# Antibody Fv variants against an Enterococcus minor capsid protein

The target was a minor capsid protein from Enterococcus, possibly one domain of it. Minor capsid proteins are low-copy structural parts of phage particles. The binder was an antibody Fv, a heavy and a light variable domain. Structures and outcomes alike were computed, not measured, so every statement about binding here is a prediction.

Target sequence: MLIQKPPKETLIEEFDYREFLGEGDYNKPRYGESIKVKSVRIDRTPKYTFGSQGKQILFNATVFCYVGLTTPLPEFKEQDMLIFDGREHTVVSAAVFKEPYVDQIYSYEIGVI

Starting design: VH: EVQLQQSGPVLVKPGASVKISCKASGYTFTGSTMHWVRQSNGKSLEWIGRIYFNNGVTSYKHNFKDKASLTVDKSSSTAYMELHSLTSEDSAVYYCARRPLRYWGQGTTLTVSS VL: QAVVTQESALTTSPGETVTLTCRSSTGAVTTGYQVNWVQEKPDHLFTGLIAGTSSRNPGVPARFSGSLIGDKAALTITGAQTEDEAIYFCALSYNGLYVFGGGTKLTVL

In silico complex, binder last:
Amino acid sequence: MLIQKPPKETLIEEFDYREFLGEGDYNKPRYGESIKVKSVRIDRTPKYTFGSQGKQILFNATVFCYVGLTTPLPEFKEQDMLIFDGREHTVVSAAVFKEPYVDQIYSYEIGVI
Amino acid sequence: EVQLQQSGPVLVKPGASVKISCKASGYTFTGSTMHWVRQSNGKSLEWIGRIYFNNGVTSYKHNFKDKASLTVDKSSSTAYMELHSLTSEDSAVYYCARRPLRYWGQGTTLTVSS
Amino acid sequence: QAVVTQESALTTSPGETVTLTCRSSTGAVTTGYQVNWVQEKPDHLFTGLIAGTSSRNPGVPARFSGSLIGDKAALTITGAQTEDEAIYFCALSYNGLYVFGGGTKLTVL
Repeated sequence: MLIQKPPKETLIEEFDYREFLGEGDYNKPRYGESIKVKSVRIDRTPKYTFGSQGKQILFNATVFCYVGLTTPLPEFKEQDMLIFDGREHTVVSAAVFKEPYVDQIYSYEIGVI
Repeated sequence: EVQLQQSGPVLVKPGASVKISCKASGYTFTGSTMHWVRQSNGKSLEWIGRIYFNNGVTSYKHNFKDKASLTVDKSSSTAYMELHSLTSEDSAVYYCARRPLRYWGQGTTLTVSS
Repeated sequence: QAVVTQESALTTSPGETVTLTCRSSTGAVTTGYQVNWVQEKPDHLFTGLIAGTSSRNPGVPARFSGSLIGDKAALTITGAQTEDEAIYFCALSYNGLYVFGGGTKLTVL
């Protein structure tokens, strides 16, 4: 049994994606070539956490991708780069969610700063 | 530099279970995946499955769902594959790989012999 | 079930351009797929060359490139060298599941 996904009409955004490939000389980050990821939702509501120094940004935005709707669909990881709203965003959380009764991936929730 | 170090070769009898390890180094392990692949008869490659380090979510090729069990230990940056109810058909070289297939371990030879 | 097909063998000469292909039984290999190219050298050594269809792995020589050509994925070696003699596998991702091709033995004479 598969859970219903959002209507494709609600997935109207896109971002450019560059995979973090490690650090080169002098700890300079290396990235793969840019690819365009289509049919996503971007929630620009900041999320906060509370630590010893008070309120701190956890995510500036959360990006939602859905298997079978979002295309292409890379394997997102921490330190990857998403480009939208004219700036670079760094992935700090890449959560994957499964279907409840089938061994299939349903969606990704990507926290960026 | 990404490095994947696998556990050594294993010789077991039919019906046994084995656990193969794959230790990753070279950069941050969290939020990443580990893929497992086997090569039988030195030719064909079969994708077995994948596991996400952040929450342990797995996906398996259908024919490996009851053969393989993938786990991770985030604190040691190590992924594990346990293989169950082994038969001679499971004799192969088993590889771990990342991103998804950019970086490969050296392989672990499994021999199942009566 | 998808079958991924590659040329079984190809022969080239040093300095020549050679293209290896990767075809899916389910239809055209479009930009919605993730395509990986992997090299197996005689010492049982696997090295990833290309991921994400065209993204070259760090340290992989620039003569290797990945693309889509017609309905197939392609690995092109521009100016082949003798050390490029190896077996080359493609892997296609379908809905997060991967299928390998049978591999292409490239001989450089």

Residues are numbered sequentially along each chain shown. The target site combined strand residues (L21, R30, I35, V96, K98, Y108) with loops around F20, E33, V67–E75 and D103–I105. It was mostly greasy, with acidic E75 and basic K77 and K98 among the nonpolar side chains.

In the starting model, heavy R50 formed a salt bridge with target E75, and heavy T33 and H35 hydrogen-bonded to it. Heavy Y52 packed against V96, I105 and Y108. Heavy R99 and R102 paired with E19, while light P58 and N95 packed against L21, R30 and V67. This design was the first incumbent.

## 1. Heavy T58S

This variant carried one mutation in CDR-H2, T58S. It was computed to be neither more nor less favorable than the incumbent, which stayed in place. Residue 58 hydrogen-bonded through its backbone to target K98 before and after. Serine keeps threonine's hydroxyl and loses only a methyl group, which probably explains the small effect.

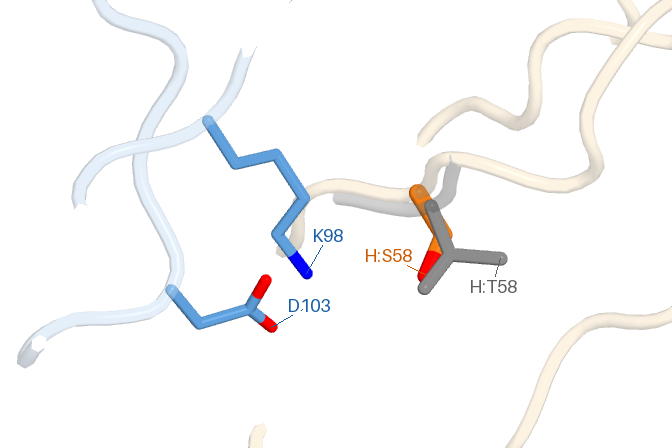
Heavy T58S near target K98 and D103, with the old side chain in gray, the new one in orange and target residues in blue. The close-ups each come from a single predicted structure, whose polar contacts are dashed; the text goes by what most predictions agree on, which may be fewer bonds.

## 2. Heavy P100V and light S55V

Two mutations came together: P100V in CDR-H3 and S55V in CDR-L2. The variant was expected to be a weaker binder, and the incumbent was kept. Heavy P100 had made slight contact with target E75, and light S55 with G32 and E33. Neither valine could be placed reliably, so the contacts don't explain the result or separate the two mutations.

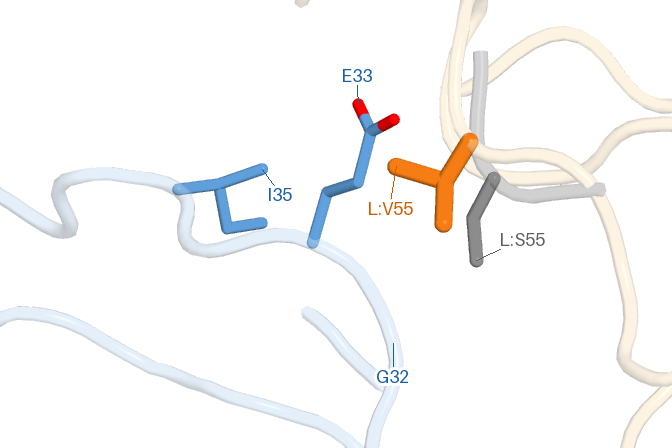
Light S55V near target G32, E33 and I35, with the variant laid onto the earlier design's pose.

## 3. Light G32D

The only mutation was G32D in CDR-L1. It was expected to enhance affinity, and the variant became the incumbent. Glycine had only grazed target T71, whereas aspartate hydrogen-bonded to it and packed against it. Light Q34 also gained packing on P72. A likely reason is that glycine has no side chain to offer, while aspartate brings a polar one that suits threonine's hydroxyl.

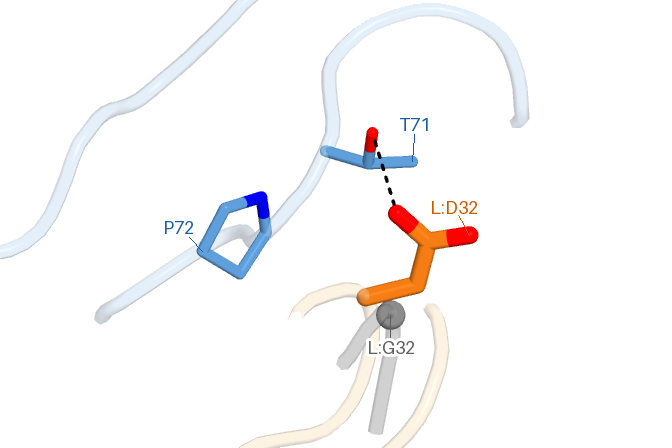
Light G32D near target T71 and P72.

## 4. Heavy F29M and heavy H35R

Both mutations lay in CDR-H1: F29M and H35R. The modelled interface deteriorated, and the incumbent stayed. F29 had lightly touched target F20 and Q79; methionine held no steady contact. H35 had hydrogen-bonded to E75 and packed on it, while R35 formed a salt bridge instead. Opposite charge alone apparently did not make up for what was lost, though the share of each mutation is unknown.

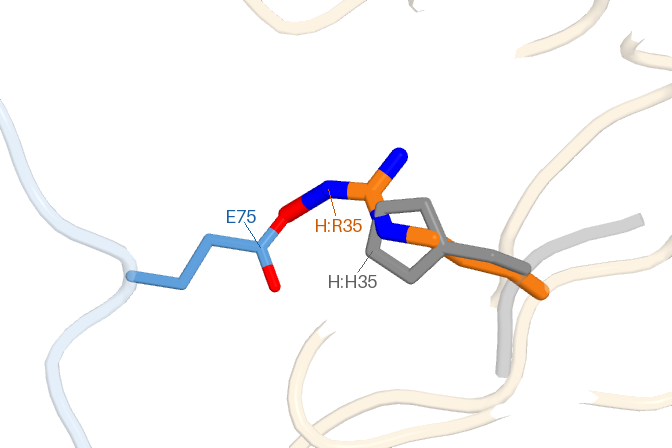
Heavy H35R near target E75.

## 5. Heavy N55Y and light D32P

This variant paired N55Y in CDR-H2 with D32P in CDR-L1. It was computed to be far less favorable than the incumbent, which was retained. Y55 gained packing on target A94 and A95 and a hydrogen bond to the backbone of A94. P32 still packed on T71 but lost the hydrogen bond, as expected of a nonpolar side chain. Heavy T33 and H35 also stopped packing on E75. The two mutations cannot be judged separately.

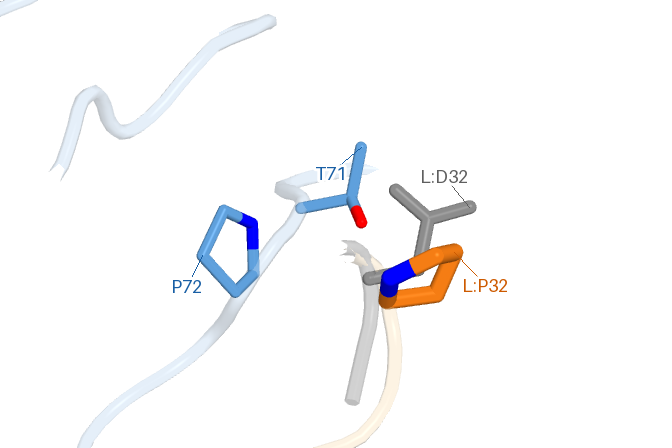
Light D32P near target T71 and P72.

## 6. Light Q34H

A single CDR-L1 mutation, Q34H, was made. The variant was expected to be a much weaker binder, so the incumbent remained. Q34 had packed on target P72; H34 packed on L73 instead and hydrogen-bonded to its backbone. Heavy Y60 and R99 gained hydrogen bonds, but T33 and H35 lost their packing on E75. The new polar contacts seemingly did not repay that loss.

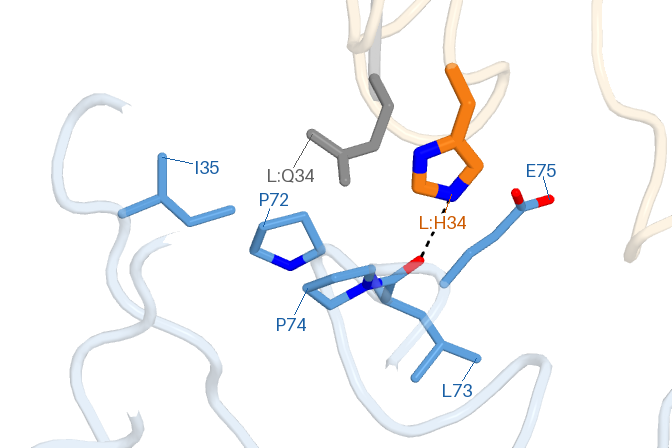
Light Q34H near target I35, P72, L73, P74 and E75.

## 7. Heavy V57W and light D32L

The mutations were V57W in CDR-H2 and D32L in CDR-L1. Together they were expected to reduce affinity, and the incumbent was not replaced. W57 packed on target V96 and K98, just as valine had. L32 packed on G68 and T71 but, being nonpolar, could not keep the side-chain hydrogen bond to T71. Packing on E75 by heavy T33 and H35, and on P72 by light Q34, also disappeared. Neither mutation can be blamed alone.

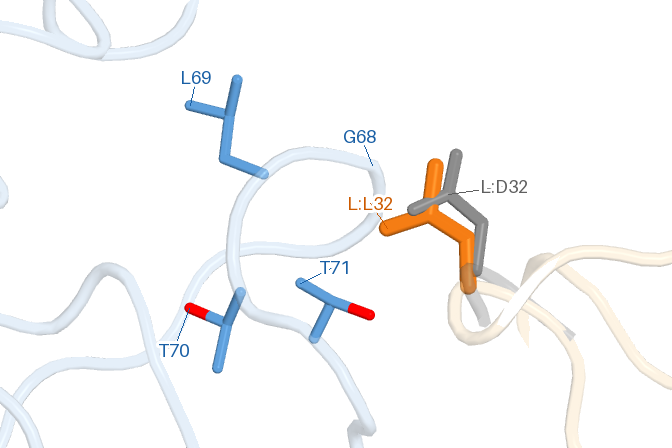
Light D32L near target G68, L69, T70 and T71, with the old binder laid onto the new pose.

## 8. Heavy T58A

Position 58 changed again, this time by T58A alone. The modelled interface improved, and the variant became the incumbent. T58 had hydrogen-bonded to target K98 through both backbone and side chain; A58 only brushed D103. Heavy V57 lost its packing on V96, while R99 regained a salt bridge with E19. The threonine hydroxyl was evidently dispensable, but the contacts don't clearly show where the gain came from.

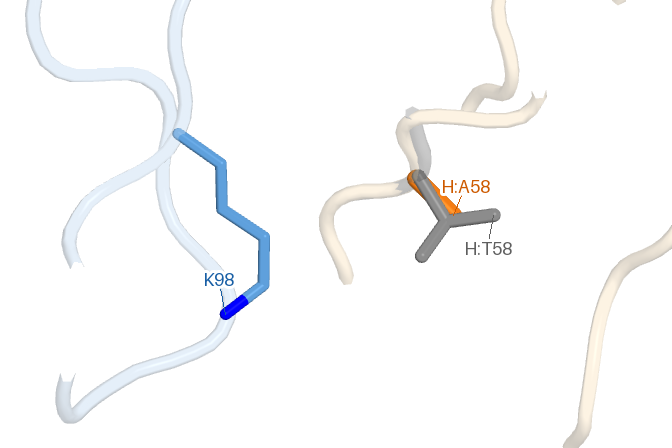
Heavy T58A near target K98.

## 9. Heavy S59K

One residue along CDR-H2, the variant carried S59K. It was computed to be far less favorable, and the incumbent held. Serine had lightly touched target D103, Q104 and I105, whereas the lysine could not be placed with confidence. A long, charged side chain may fit poorly where a small one sat, but the model gives no contact to confirm this.

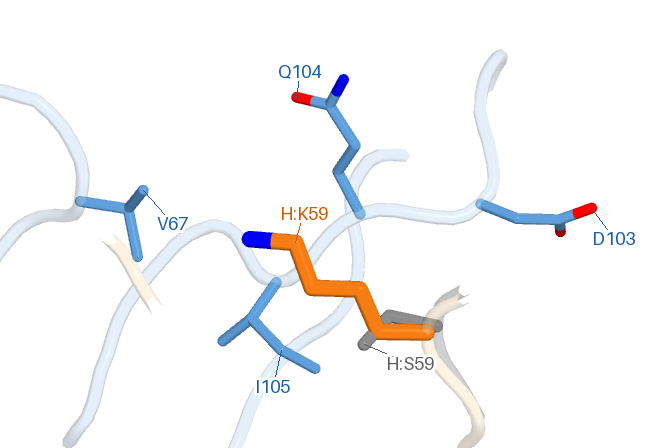
Heavy S59K near target V67, D103, Q104 and I105, with the variant laid onto the earlier design's pose.

## 10. Heavy V57I and light G96L

V57I in CDR-H2 was combined with G96L in CDR-L3. The pair was expected to be a stronger binder and became the incumbent. I57 packed on target V96 as well as K98, where valine had reached only K98. G96 had made no steady contact; L96 packed on V67, L73, I105 and Y108. Added nonpolar surface suits this greasy patch, though the gain cannot be divided between the mutations.

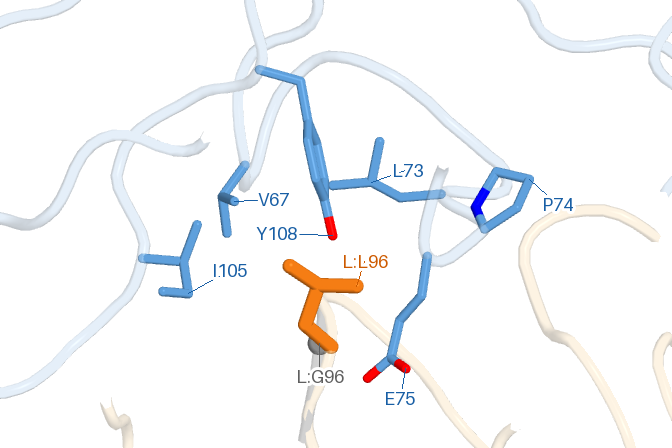
Light G96L near target V67, L73, P74, E75, I105 and Y108.

## 11. Light Y33H and light S55H

Two light-chain mutations were introduced, Y33H in CDR-L1 and S55H in CDR-L2. The variant was expected to bind much more weakly, leaving the incumbent in place. Y33 had only skimmed target P72, and H33 held nothing steadily. S55 had packed on G32 and hydrogen-bonded to the backbone of E33; H55 packed on I35 instead. Losing serine's compact polar contact may have contributed, but the mutations were not tested apart.

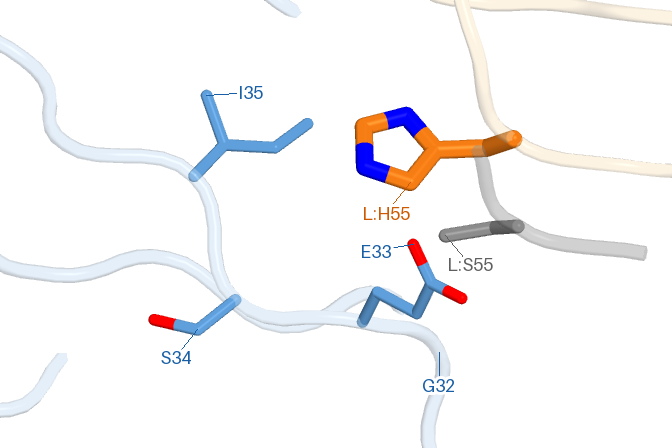
Light S55H near target G32, E33, S34 and I35.

## 12. Heavy R50E

The CDR-H2 mutation R50E stood alone. It was computed to be unfavorable, and the incumbent was kept. R50 had formed a salt bridge with target E75; E50 placed a second negative charge beside it. Light Y98 gained a hydrogen bond to E75, but heavy Y52 lost packing on I105. Charge repulsion is the likely reason.

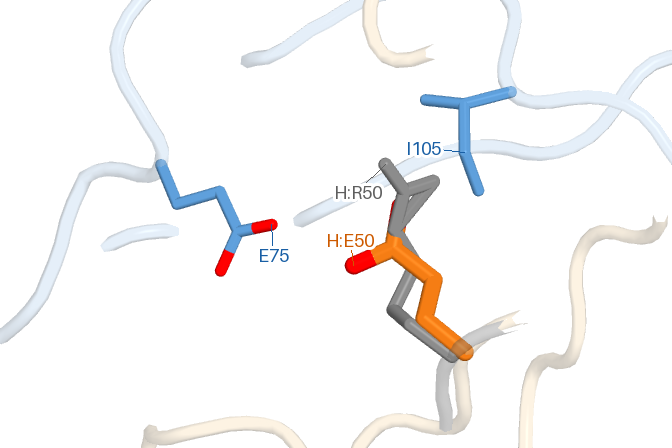
Heavy R50E near target E75 and I105.

## 13. Heavy S32Y and light Q34L

S32Y in CDR-H1 was joined by Q34L in CDR-L1. The variant was predicted to be on a par with the incumbent, which stayed. Y32 packed on target K77, which serine had hardly met. L34 kept packing on P72 and P74 and added I35. Heavy R99 gained hydrogen bonds to Y17 and the backbone of E75, while T33 lost its own to E75. These gains and losses may have offset each other.

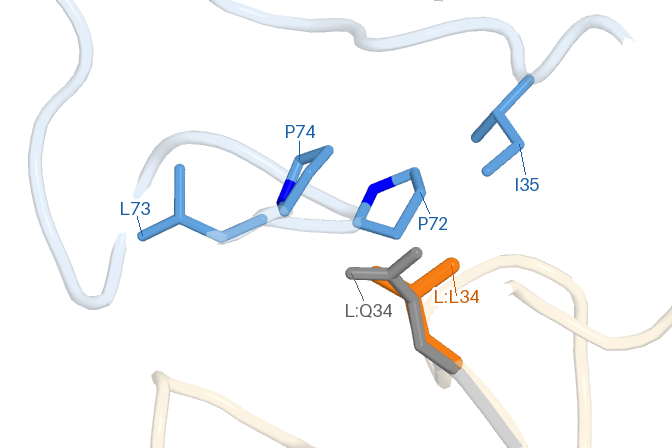
Light Q34L near target I35, P72, L73 and P74.

## 14. Light L96W

Only CDR-L3 changed, by L96W. The variant was expected to be a far weaker binder, and the incumbent was retained. W96 kept leucine's packing on target V67, L73, I105 and Y108 and gained a hydrogen bond to the backbone of L73. Around it, however, heavy S59 lost packing on I105, light Q34 on P74 and light N95 on V67. Tryptophan's extra bulk probably disturbed these neighbors.

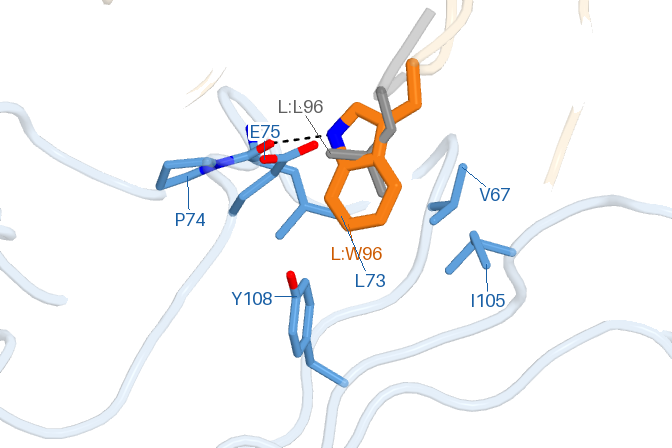
Light L96W near target V67, L73, P74, E75, I105 and Y108.

## 15. Light Y33M and light Q34F

Adjacent CDR-L1 residues changed, Y33M and Q34F. The modelled interface deteriorated badly, and the incumbent stayed. M33 lost the slight touch on target P72. F34 packed on I35, P72 and P74, yet light D32 lost packing on T71, and S55 lost both its packing on G32 and its hydrogen bond to the E33 backbone. Phenylalanine's bulk may have contributed, but Y33M clouds the reading.

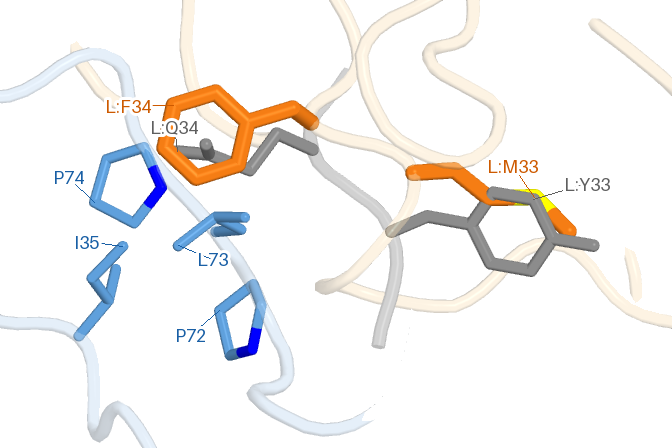
Light Q34F and Y33M near target I35, P72, L73 and P74.

## Final design

The best design overall was the variant from trial 10, carrying heavy V57I and T58A with light G32D and G96L. It was expected to be a far stronger binder than the starting design.

Final sequence: VH: EVQLQQSGPVLVKPGASVKISCKASGYTFTGSTMHWVRQSNGKSLEWIGRIYFNNGIASYKHNFKDKASLTVDKSSSTAYMELHSLTSEDSAVYYCARRPLRYWGQGTTLTVSS VL: QAVVTQESALTTSPGETVTLTCRSSTGAVTTDYQVNWVQEKPDHLFTGLIAGTSSRNPGVPARFSGSLIGDKAALTITGAQTEDEAIYFCALSYNLLYVFGGGTKLTVL

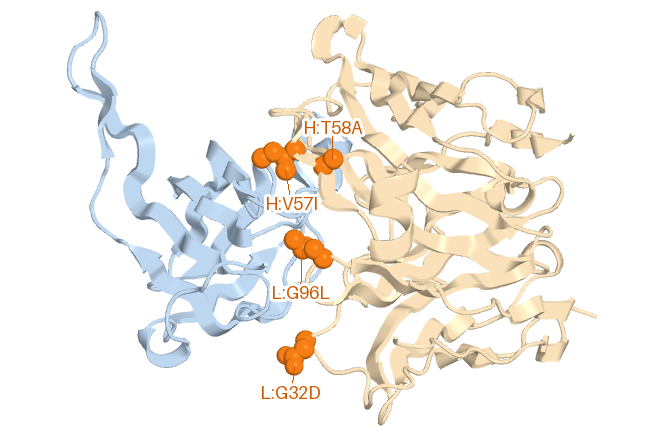
The whole final complex, with the target in pale blue, the binder in pale orange and the side chains that differ from the start as orange spheres.

## What this target wants from a binder

The predictions favored a positive charge facing target E75. Heavy R50 supplied it, and reversing that charge was unfavorable. Heavy T33 and H35 also met E75 in the final model; H35R came out worse, but only alongside F29M.

Around V67, L73, I105 and Y108, the predictions favored a mid-sized nonpolar side chain at light 96. Leucine arrived in a favorable pair, and tryptophan was much worse on its own. Isoleucine at heavy 57 suited V96 and K98 in that same pair, so its separate value is unproven.

At light 32, near T71, a short side chain able to hydrogen-bond was favored: aspartate beat glycine directly, while proline and leucine fared worse in mixed variants. At light 34, by P72 and P74, glutamine was the safe choice. Histidine alone was strongly unfavorable, leucine was tolerated beside S32Y, and phenylalanine did badly beside Y33M.

Small residues were favored at heavy 58, where alanine surpassed threonine, and at heavy 59, where lysine was strongly unfavorable. Light S55 also looked worth keeping near G32 and E33, though both of its replacements were tested with other mutations. The main things to avoid were negative charge beside E75, and bulk that gains a contact while displacing its neighbors.